# Designing a minibinder against a TonB family protein

The surface covered by the binder lay on a TonB family protein from Mucilaginibacter pallidiroseus, in a sequence that may represent one domain. It took in several strands, one side of a helix and some nearby loop residues, with hydrophobic and charged side chains intermixed.

Target sequence: MACLCGNIRIYNSMRNRICLAVFILLSFGLKAQHQIKQKPKVYFDDTEIYPKFPGGIGAFNQYIEQNLGWPEGKKSPGKVIVSFVIEKNGSVSHARIVKPFSAEYDVAVLKVIKNSPKWIPGFIVKSGSKMPIRKQFSVPIVFSN

Starting binder, 63 residues: QIFPLPMGNEKDAIRGYAEMLEEIEKMSGEDREVYFEAMQEMFELFLKNPKYFSDDDDDDDDD

Folding the sequences together gives this model.
């Protein structure tokens, strides 16, 4: 039951997007994994705890839905990709648009990210000591009708 | 569901991509397609210009 891509059937007619994603994942994973195959079981940072929105992913989605005001309501499907930093104290900084959609939506997305409540800070464990970390995040904000 | 991804470096991007694929598998067809495309676009942007996703917002290495 190794379902690496079990739910994603390989469609000959849609090969470009699925094949690209698979190749990208294999290339990155193969490089990192090949170098430390015999070493620890985890190839990600095994002691790093990322910052979290208070209440988790569901609360983040609710915050966005409740606070992403549309000046005249949702009229067009689209997406905006925004990047921001969670500082060591949990505050949001360096919010910027990575992929714009329109000036109106881009401004609304930046505003809701900048007004975010403080996140729960992340940390890294080094030799038994916890050290707070600063971590950059990105998120696609999708508008659909 | 919206899922913020750590994308400040190659290690974070690989981990985030894998985790998002797992979440996308749980989604229904319409949302799954939309979020899959959004994730692909973010990853392509990261590959083009990793500095754009770093906490260093200067693309000059003066000094």
């Amino acid at each position: 039951m190794a379902c690496l891509c079990g739910n994603i059937r390989i469609y000959n007619s849609m090969r470009n997007r699925i094949c690209l994603a698979v190749f990208i994942l294999l290339s990155f994973g193969l490089k990192a994994q090949h170098q430390i195959k015999q070493k620890p079981k985890v190839y990600f940072d095994d002691t790093e705890i990322y910052p979290k929105f208070p209440g988790g992913i569901g609360a983040f989605n609710q915050y966005i839905e409740q606070n992403l005001g549309w000046p005249e309501g949702k009229k067009s499907p689209g997406k905006v990709i925004v990047s921001f930093v969670i500082e060591k104290n949990g505050s949001v900084s360096h919010a910027r648009i990575v992929k714009p959609f329109s000036a109106e939506y881009d401004v609304a997305v930046l505003k809701v990210i900048k007004n975010s409540p403080k996140w729960i800070p992340g940390f890294i464990v080094k030799s038994g000591s916890k050290m707070p970390i600063r971590k950059q995040f990105s998120v696609p904000i999708v508008f659909s009708n | 569901q919206i899922f913020p991804l750590p994308m400040g470096n190659e290690k974070d991007a690989i981990r985030g991509y894998a985790e998002m694929l797992e979440e996308i598998e749980k989604m229904s067809g319409e949302d799954r397609e939309v979020y899959f495309e959004a994730m692909q676009e973010m990853f392509e942007l990261f590959l083009k210009n990793p500095k754009y996703f770093s906490d260093d917002d200067d693309d000059d290495d003066d000094d």

Every structure and effect described here came from a computed assessment of the interface, not from measurement. Each variant carried mutations in the binder and was compared with the parent sequence, the best design up to that point. The starting binder could not be placed on the target with confidence.

## 1. E41H

The predicted effect of E41H, in the second helix, was negative. Histidine removed a negative charge, but neither design had a reliable pose, so no contact could explain the result.

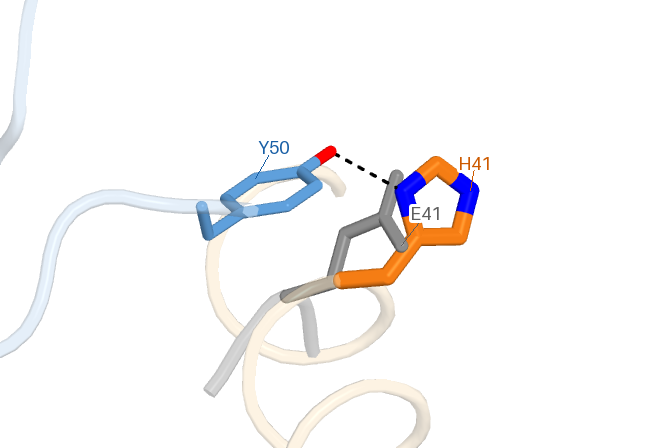
E41H near target Y50, with the old binder laid onto the new pose; in close-ups the old side chain is gray, the new one orange and the target's residues blue. Dashes in these pictures mark polar contacts in a single prediction; some don't hold up in repeat predictions, and the text doesn't count them.

## 2. M7Q

M7Q had a negative predicted effect. A hydrophobic side chain in the N-terminal loop became a polar amide, and the binder's placement stayed uncertain.

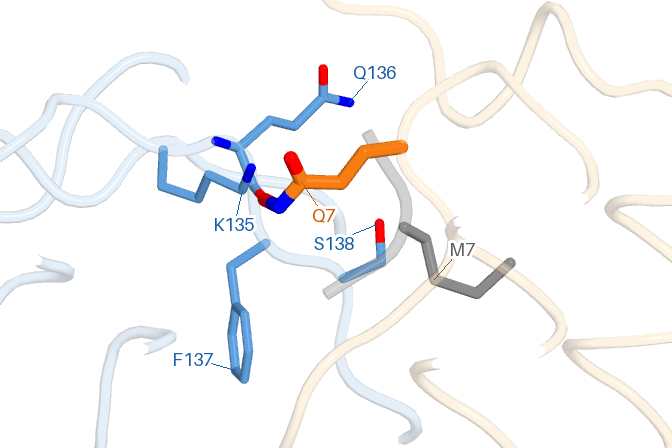
M7Q with target K135, Q136, F137 and S138.

## 3. L5S and A38V

For L5S with A38V, the predicted effect was negative. The loop lost a hydrophobic side chain, while the second helix gained a β-branched one, which helices generally accommodate less well than alanine. No dependable pose emerged to test either explanation.

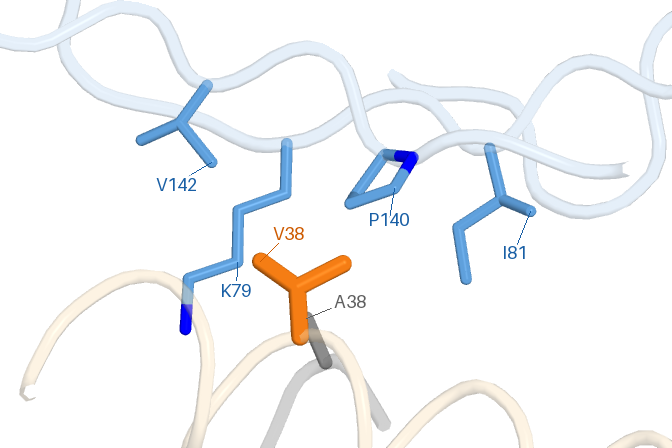
A38V with target K79, I81, P140 and V142.

## 4. F43L and F53I

Together, F43L and F53I gave a negative predicted effect. Both exchanged an aromatic ring for an aliphatic side chain, in the second helix and the following loop respectively. The interface remained undefined.

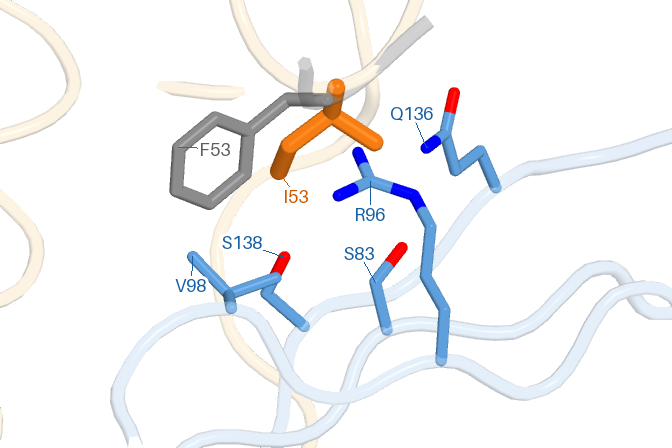
F53I with target R96, V98, Q136 and S138.

## 5. L5N and V34N

L5N and V34N were predicted to have a negative effect. Asparagine replaced hydrophobic residues in the N-terminal loop and second helix, with no trustworthy contacts before or after.

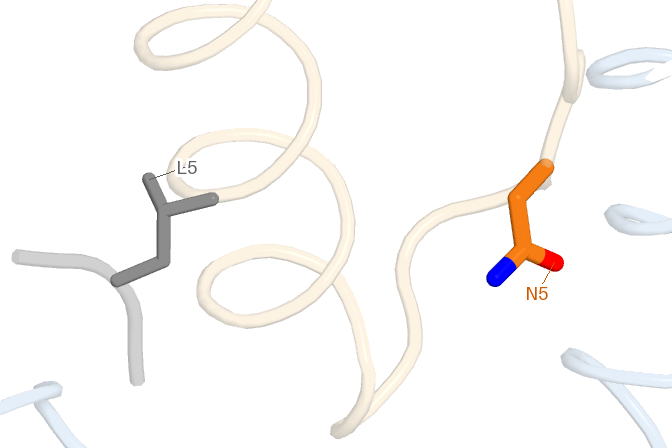
L5N, with the old binder laid onto the new pose and no target residue close enough to draw.

## 6. I2E and D12E

Pairing I2E with D12E produced a negative predicted effect. One put a charge near the N-terminus, and the other lengthened an acidic side chain in the first helix. The binder still lacked a settled position.

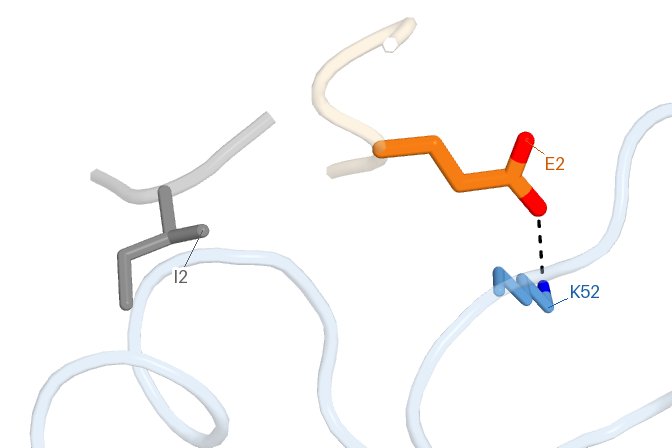
I2E near target K52, with the old binder laid onto the new pose.

## 7. P6V

With P6V, the predicted effect was negative. Removing the proline ring would loosen the N-terminal loop, but the pose was too uncertain to show whether that mattered.

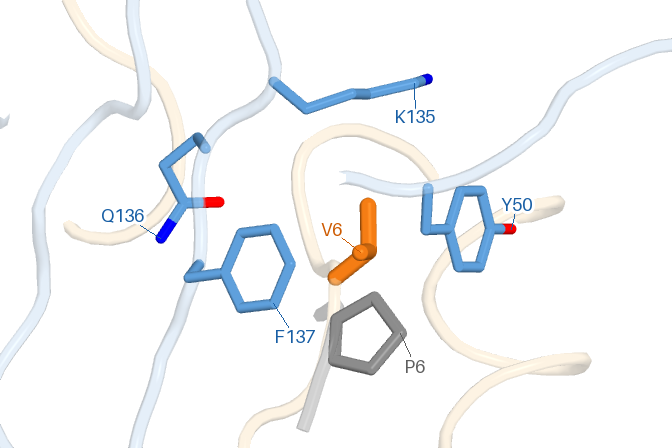
P6V with target Y50, K135, Q136 and F137.

## 8. M42Y and F53W

The combination of M42Y and F53W had a negative predicted effect. Bulkier aromatic side chains in the second helix and the following loop did not establish a reliable interface.

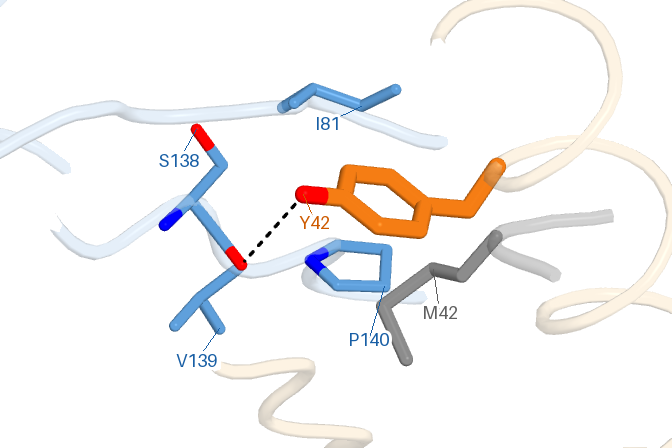
M42Y with target I81, S138, V139 and P140.

## 9. Y35F

Y35F, in the second helix, was negative in its predicted effect. Only a hydroxyl group was removed, and no credible pose revealed its role.

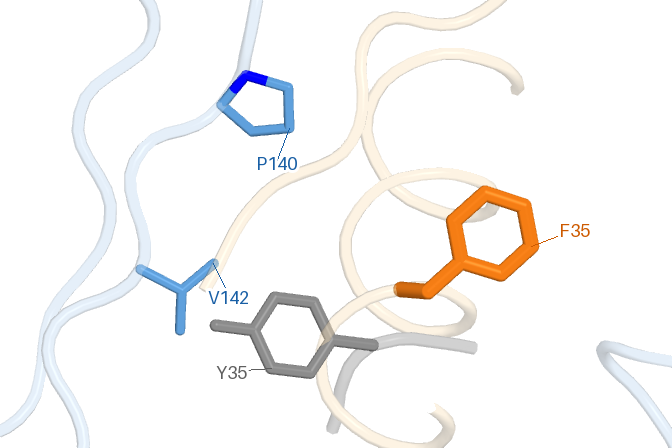
Y35F with target P140 and V142.

## 10. F3V, P4I and L45I

For F3V, P4I and L45I, the predicted effect was negative. β-branched residues entered the N-terminal loop and second helix, yet the placement remained unresolved. The starting binder was still the parent sequence.

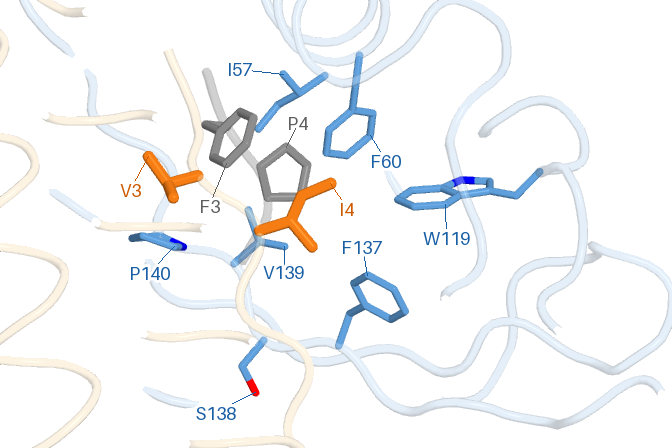
P4I and F3V with target I57, F60, W119, F137 and V139.

## 11. I2Y and G8S

The predicted effect of I2Y with G8S was positive, and this variant became the parent sequence. The binder now had a confident pose, with both N-terminal loop residues touching the target. Y2 lay against target F60, N61, I64 and I141, and its backbone hydrogen-bonded to N61. The backbone of S8 hydrogen-bonded to target Q136.

A broad aromatic ring plausibly suited that largely hydrophobic patch, while serine may have restrained a loop that glycine left flexible. Neither mutation was tested alone, so the credit could not be divided.

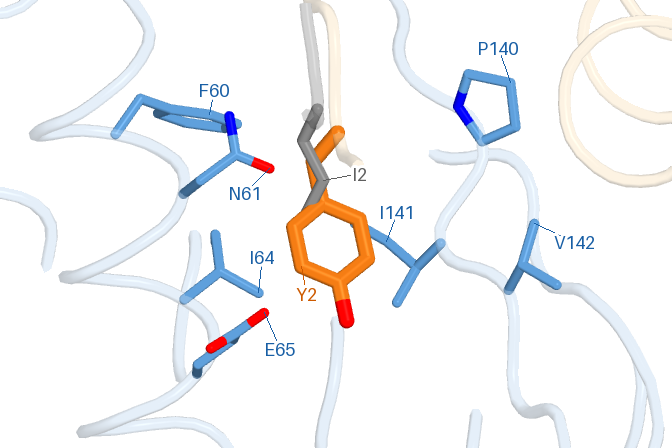
I2Y with target F60, N61, I64 and I141.

## 12. L5I, S54R and D56P

L5I, S54R and D56P had a positive predicted effect, and all were carried forward. In the loops, I5 kept the backbone-to-backbone hydrogen bond that L5 had made with target S138, and R54 kept the backbone hydrogen bond from S54 to target R96. In the third helix, D56 had made no lasting contact, whereas P56 rested on target H94.

Binder D57 gained packing and a salt bridge with target R134, and binder Y17 met target V22, although binder D55 left target V85. Proline may have helped to orient the acidic tail, but its contribution was not isolated.

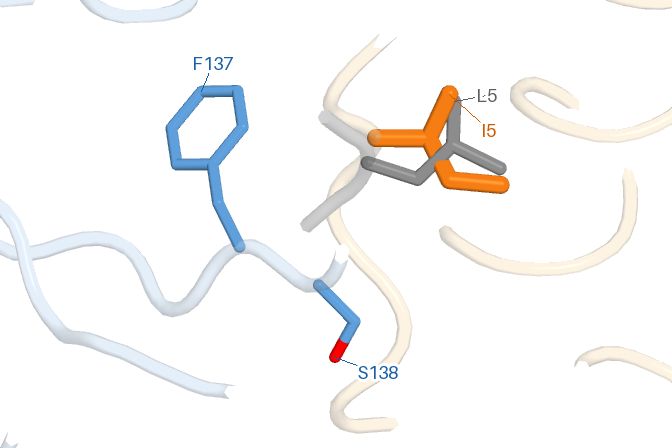
L5I with target F137 and S138.

## 13. A38M, M42F, E44Q and F53M

For A38M, M42F, E44Q and F53M, the predicted effect was strongly negative. The pose shifted. In the second helix, A38 had sat against target K79 and P140, whereas M38 reached V142 instead. F42 retained the contacts of M42 with target I81, S138 and P140 but lost V139, and Q44 lost the marginal contact of E44 with target R17. In the loop, F53 had covered target V98 and S138, while M53 only grazed Q136.

Binder P4 also left target V139, and binder S8 stopped packing on target Q136. New hydrogen bonds to the Q136 backbone and packing between binder D12 and target K135 did not compensate. Extra bulk at 38 and 42 may have displaced the helix, though losing the ring at 53 could also have mattered.

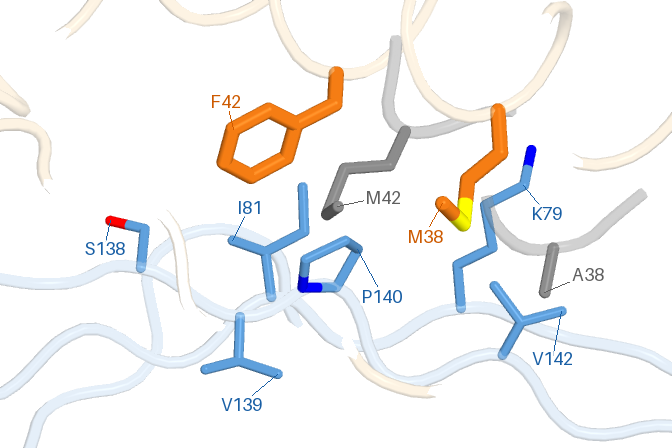
M42F and A38M with target K79, I81, S138, V139, P140 and V142.

## 14. P6R, M7D, A38K and E44Q

P6R, M7D, A38K and E44Q together gave a large negative predicted effect. The binder could no longer be placed reliably. In the parent sequence, P6 had nestled against target Y50, K135 and F137, while M7 touched target S138 and hydrogen-bonded through its backbone to Q136. A38 had contacted target K79 and P140, and E44 had only brushed target R17.

Long, positive side chains at 6 and 38 were probably poor matches for close-fitting sites beside target lysines, though no single mutation could be blamed.

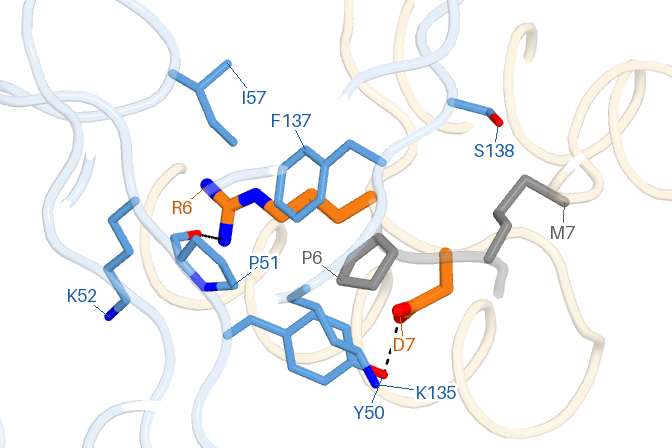
P6R and M7D with target Y50, K135, F137 and S138.

## 15. D63Q

The predicted effect of D63Q was essentially neutral, and the parent sequence was retained. This C-terminal residue made no persistent target contact in either form, consistent with its charge mattering little.

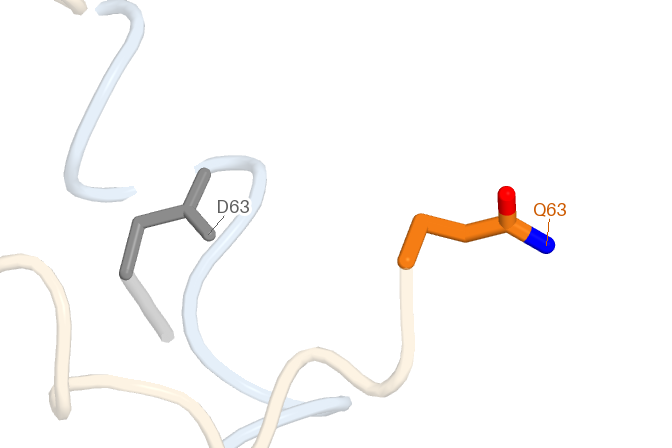
D63Q, with the old binder laid onto the new pose and no target residue close enough to draw.

## 16. Y2K, P4S, F53W and R54K

With Y2K, P4S, F53W and R54K, the predicted effect was strongly negative. These loop mutations left no dependable pose. Y2 had covered the target patch around F60 and I64, and P4 had fitted against target F60, W119, F137 and V139. F53 had contacted target V98 and S138, and the R54 backbone had bonded to target R96.

Charged and polar replacements at 2 and 4 plausibly weakened adjoining hydrophobic anchors. The changes at 53 and 54 may have added to the loss.

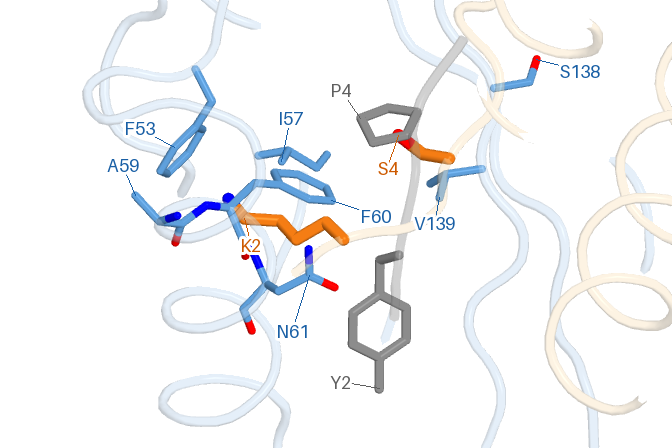
Y2K and P4S with target I57, F60, N61, S138 and V139, the variant laid onto the earlier design's pose.

## 17. E33K, M39Y, L45M and D63Q

Combining E33K, M39Y, L45M and D63Q had a positive predicted effect, and all entered the parent sequence. In the second helix, M45 kept the contact of L45 with target K99 and added V98, perhaps through its longer, more flexible reach. Y39 rested on target P140 as M39 had, and binder Y35 gained contact with target V142.

K33 gave up the salt bridge from E33 to target R15, and binder R15 lost a hydrogen bond to the target E48 backbone. Better hydrophobic packing may have outweighed these losses. Q63 still had no stable contact and had been neutral alone, so the gain probably came from among the helix mutations.

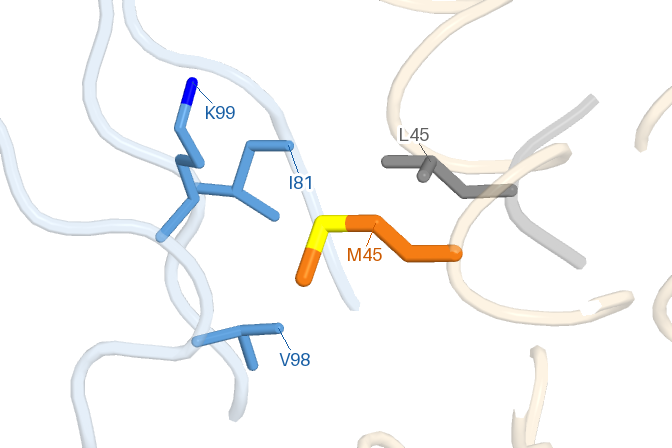
L45M with target I81, V98 and K99.

## 18. E22K

E22K gave a positive predicted effect and was carried forward. Neither glutamate nor lysine at this first-helix position touched the target consistently, so contacts did not explain the gain. Reversing a charge may have acted indirectly within this very acidic binder.

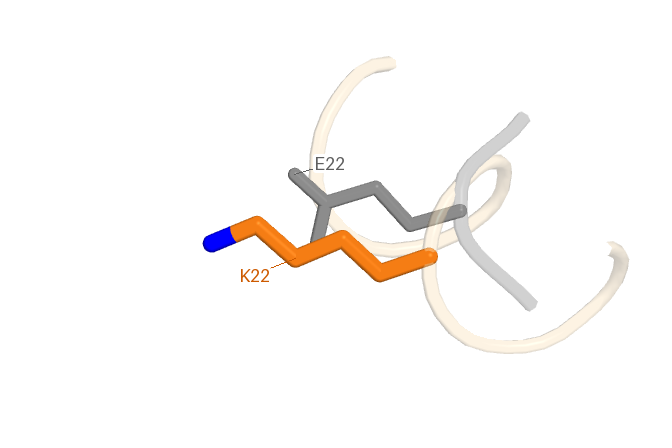
E22K, with no target residue close enough to draw.

## 19. Y35D and D55A

The predicted effect of Y35D with D55A was negative. In the second helix, D35 still touched target V142, but offered a carboxylate where tyrosine had offered a ring. In the loop before the tail, A55 contacted target H94 and gave up the salt bridge from D55 to target R134.

Binder E41 also lost its salt bridge with target K79, and packing disappeared between binder P56 and target H94 and between binder S8 and target Q136. New contacts from binder M7 and D12 did not offset this. Lost charge pairing and a poorer partner for V142 were both plausible causes.

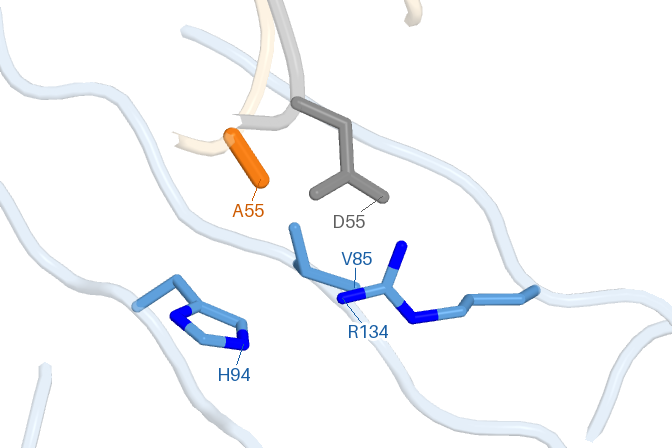
D55A with target V85, H94 and R134, the old binder laid onto the new pose.

## The best design and what the target favored

Variant 18 was the best design overall, with a confident predicted interface and a far better computed result than the start. It carried I2Y, L5I, G8S, E22K, E33K, M39Y, L45M, S54R, D56P and D63Q.

Final binder: QYFPIPMSNEKDAIRGYAEMLKEIEKMSGEDRKVYFEAYQEMFEMFLKNPKYFRDPDDDDDDQ

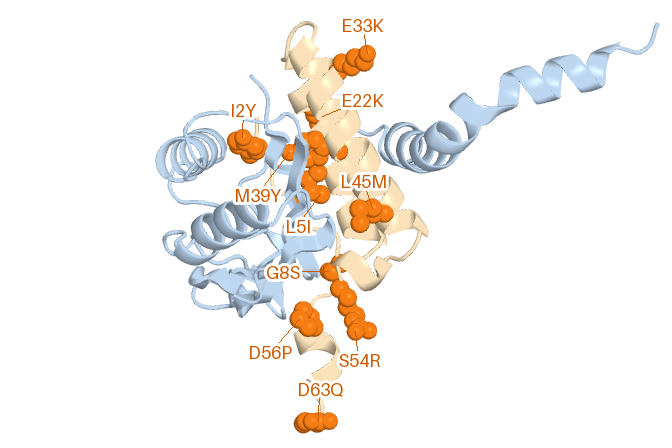
The final complex, with the target pale blue, the binder pale orange and side chains that differ from the start as orange spheres.

The predictions favored an N-terminal loop with an aromatic residue at 2 against target F60, I64 and I141, and compact prolines at 4 and 6 around target F137. Binder positions 5, 7 and 8 contributed backbone hydrogen bonds to target S138 and Q136, while binder D12 paired with target K135.

Along the second helix, they favored a small residue at 38, flexible methionines at 42 and 45, and tyrosines at 35 and 39. These covered target I81, V98, P140 and V142, with binder F53 also resting on V98. Acidic side chains at 41, 55 and 57 met target K79, K99 and R134, and binder P56 lay against target H94.

Most of these preferences were inferred from grouped mutations and modelled contacts. With that limit, the predictions argued against charged or small polar side chains at 2, 4, 6 and 35, added bulk at 38 and 42, replacing the phenylalanine at 53, and removing the acid that faced target R134.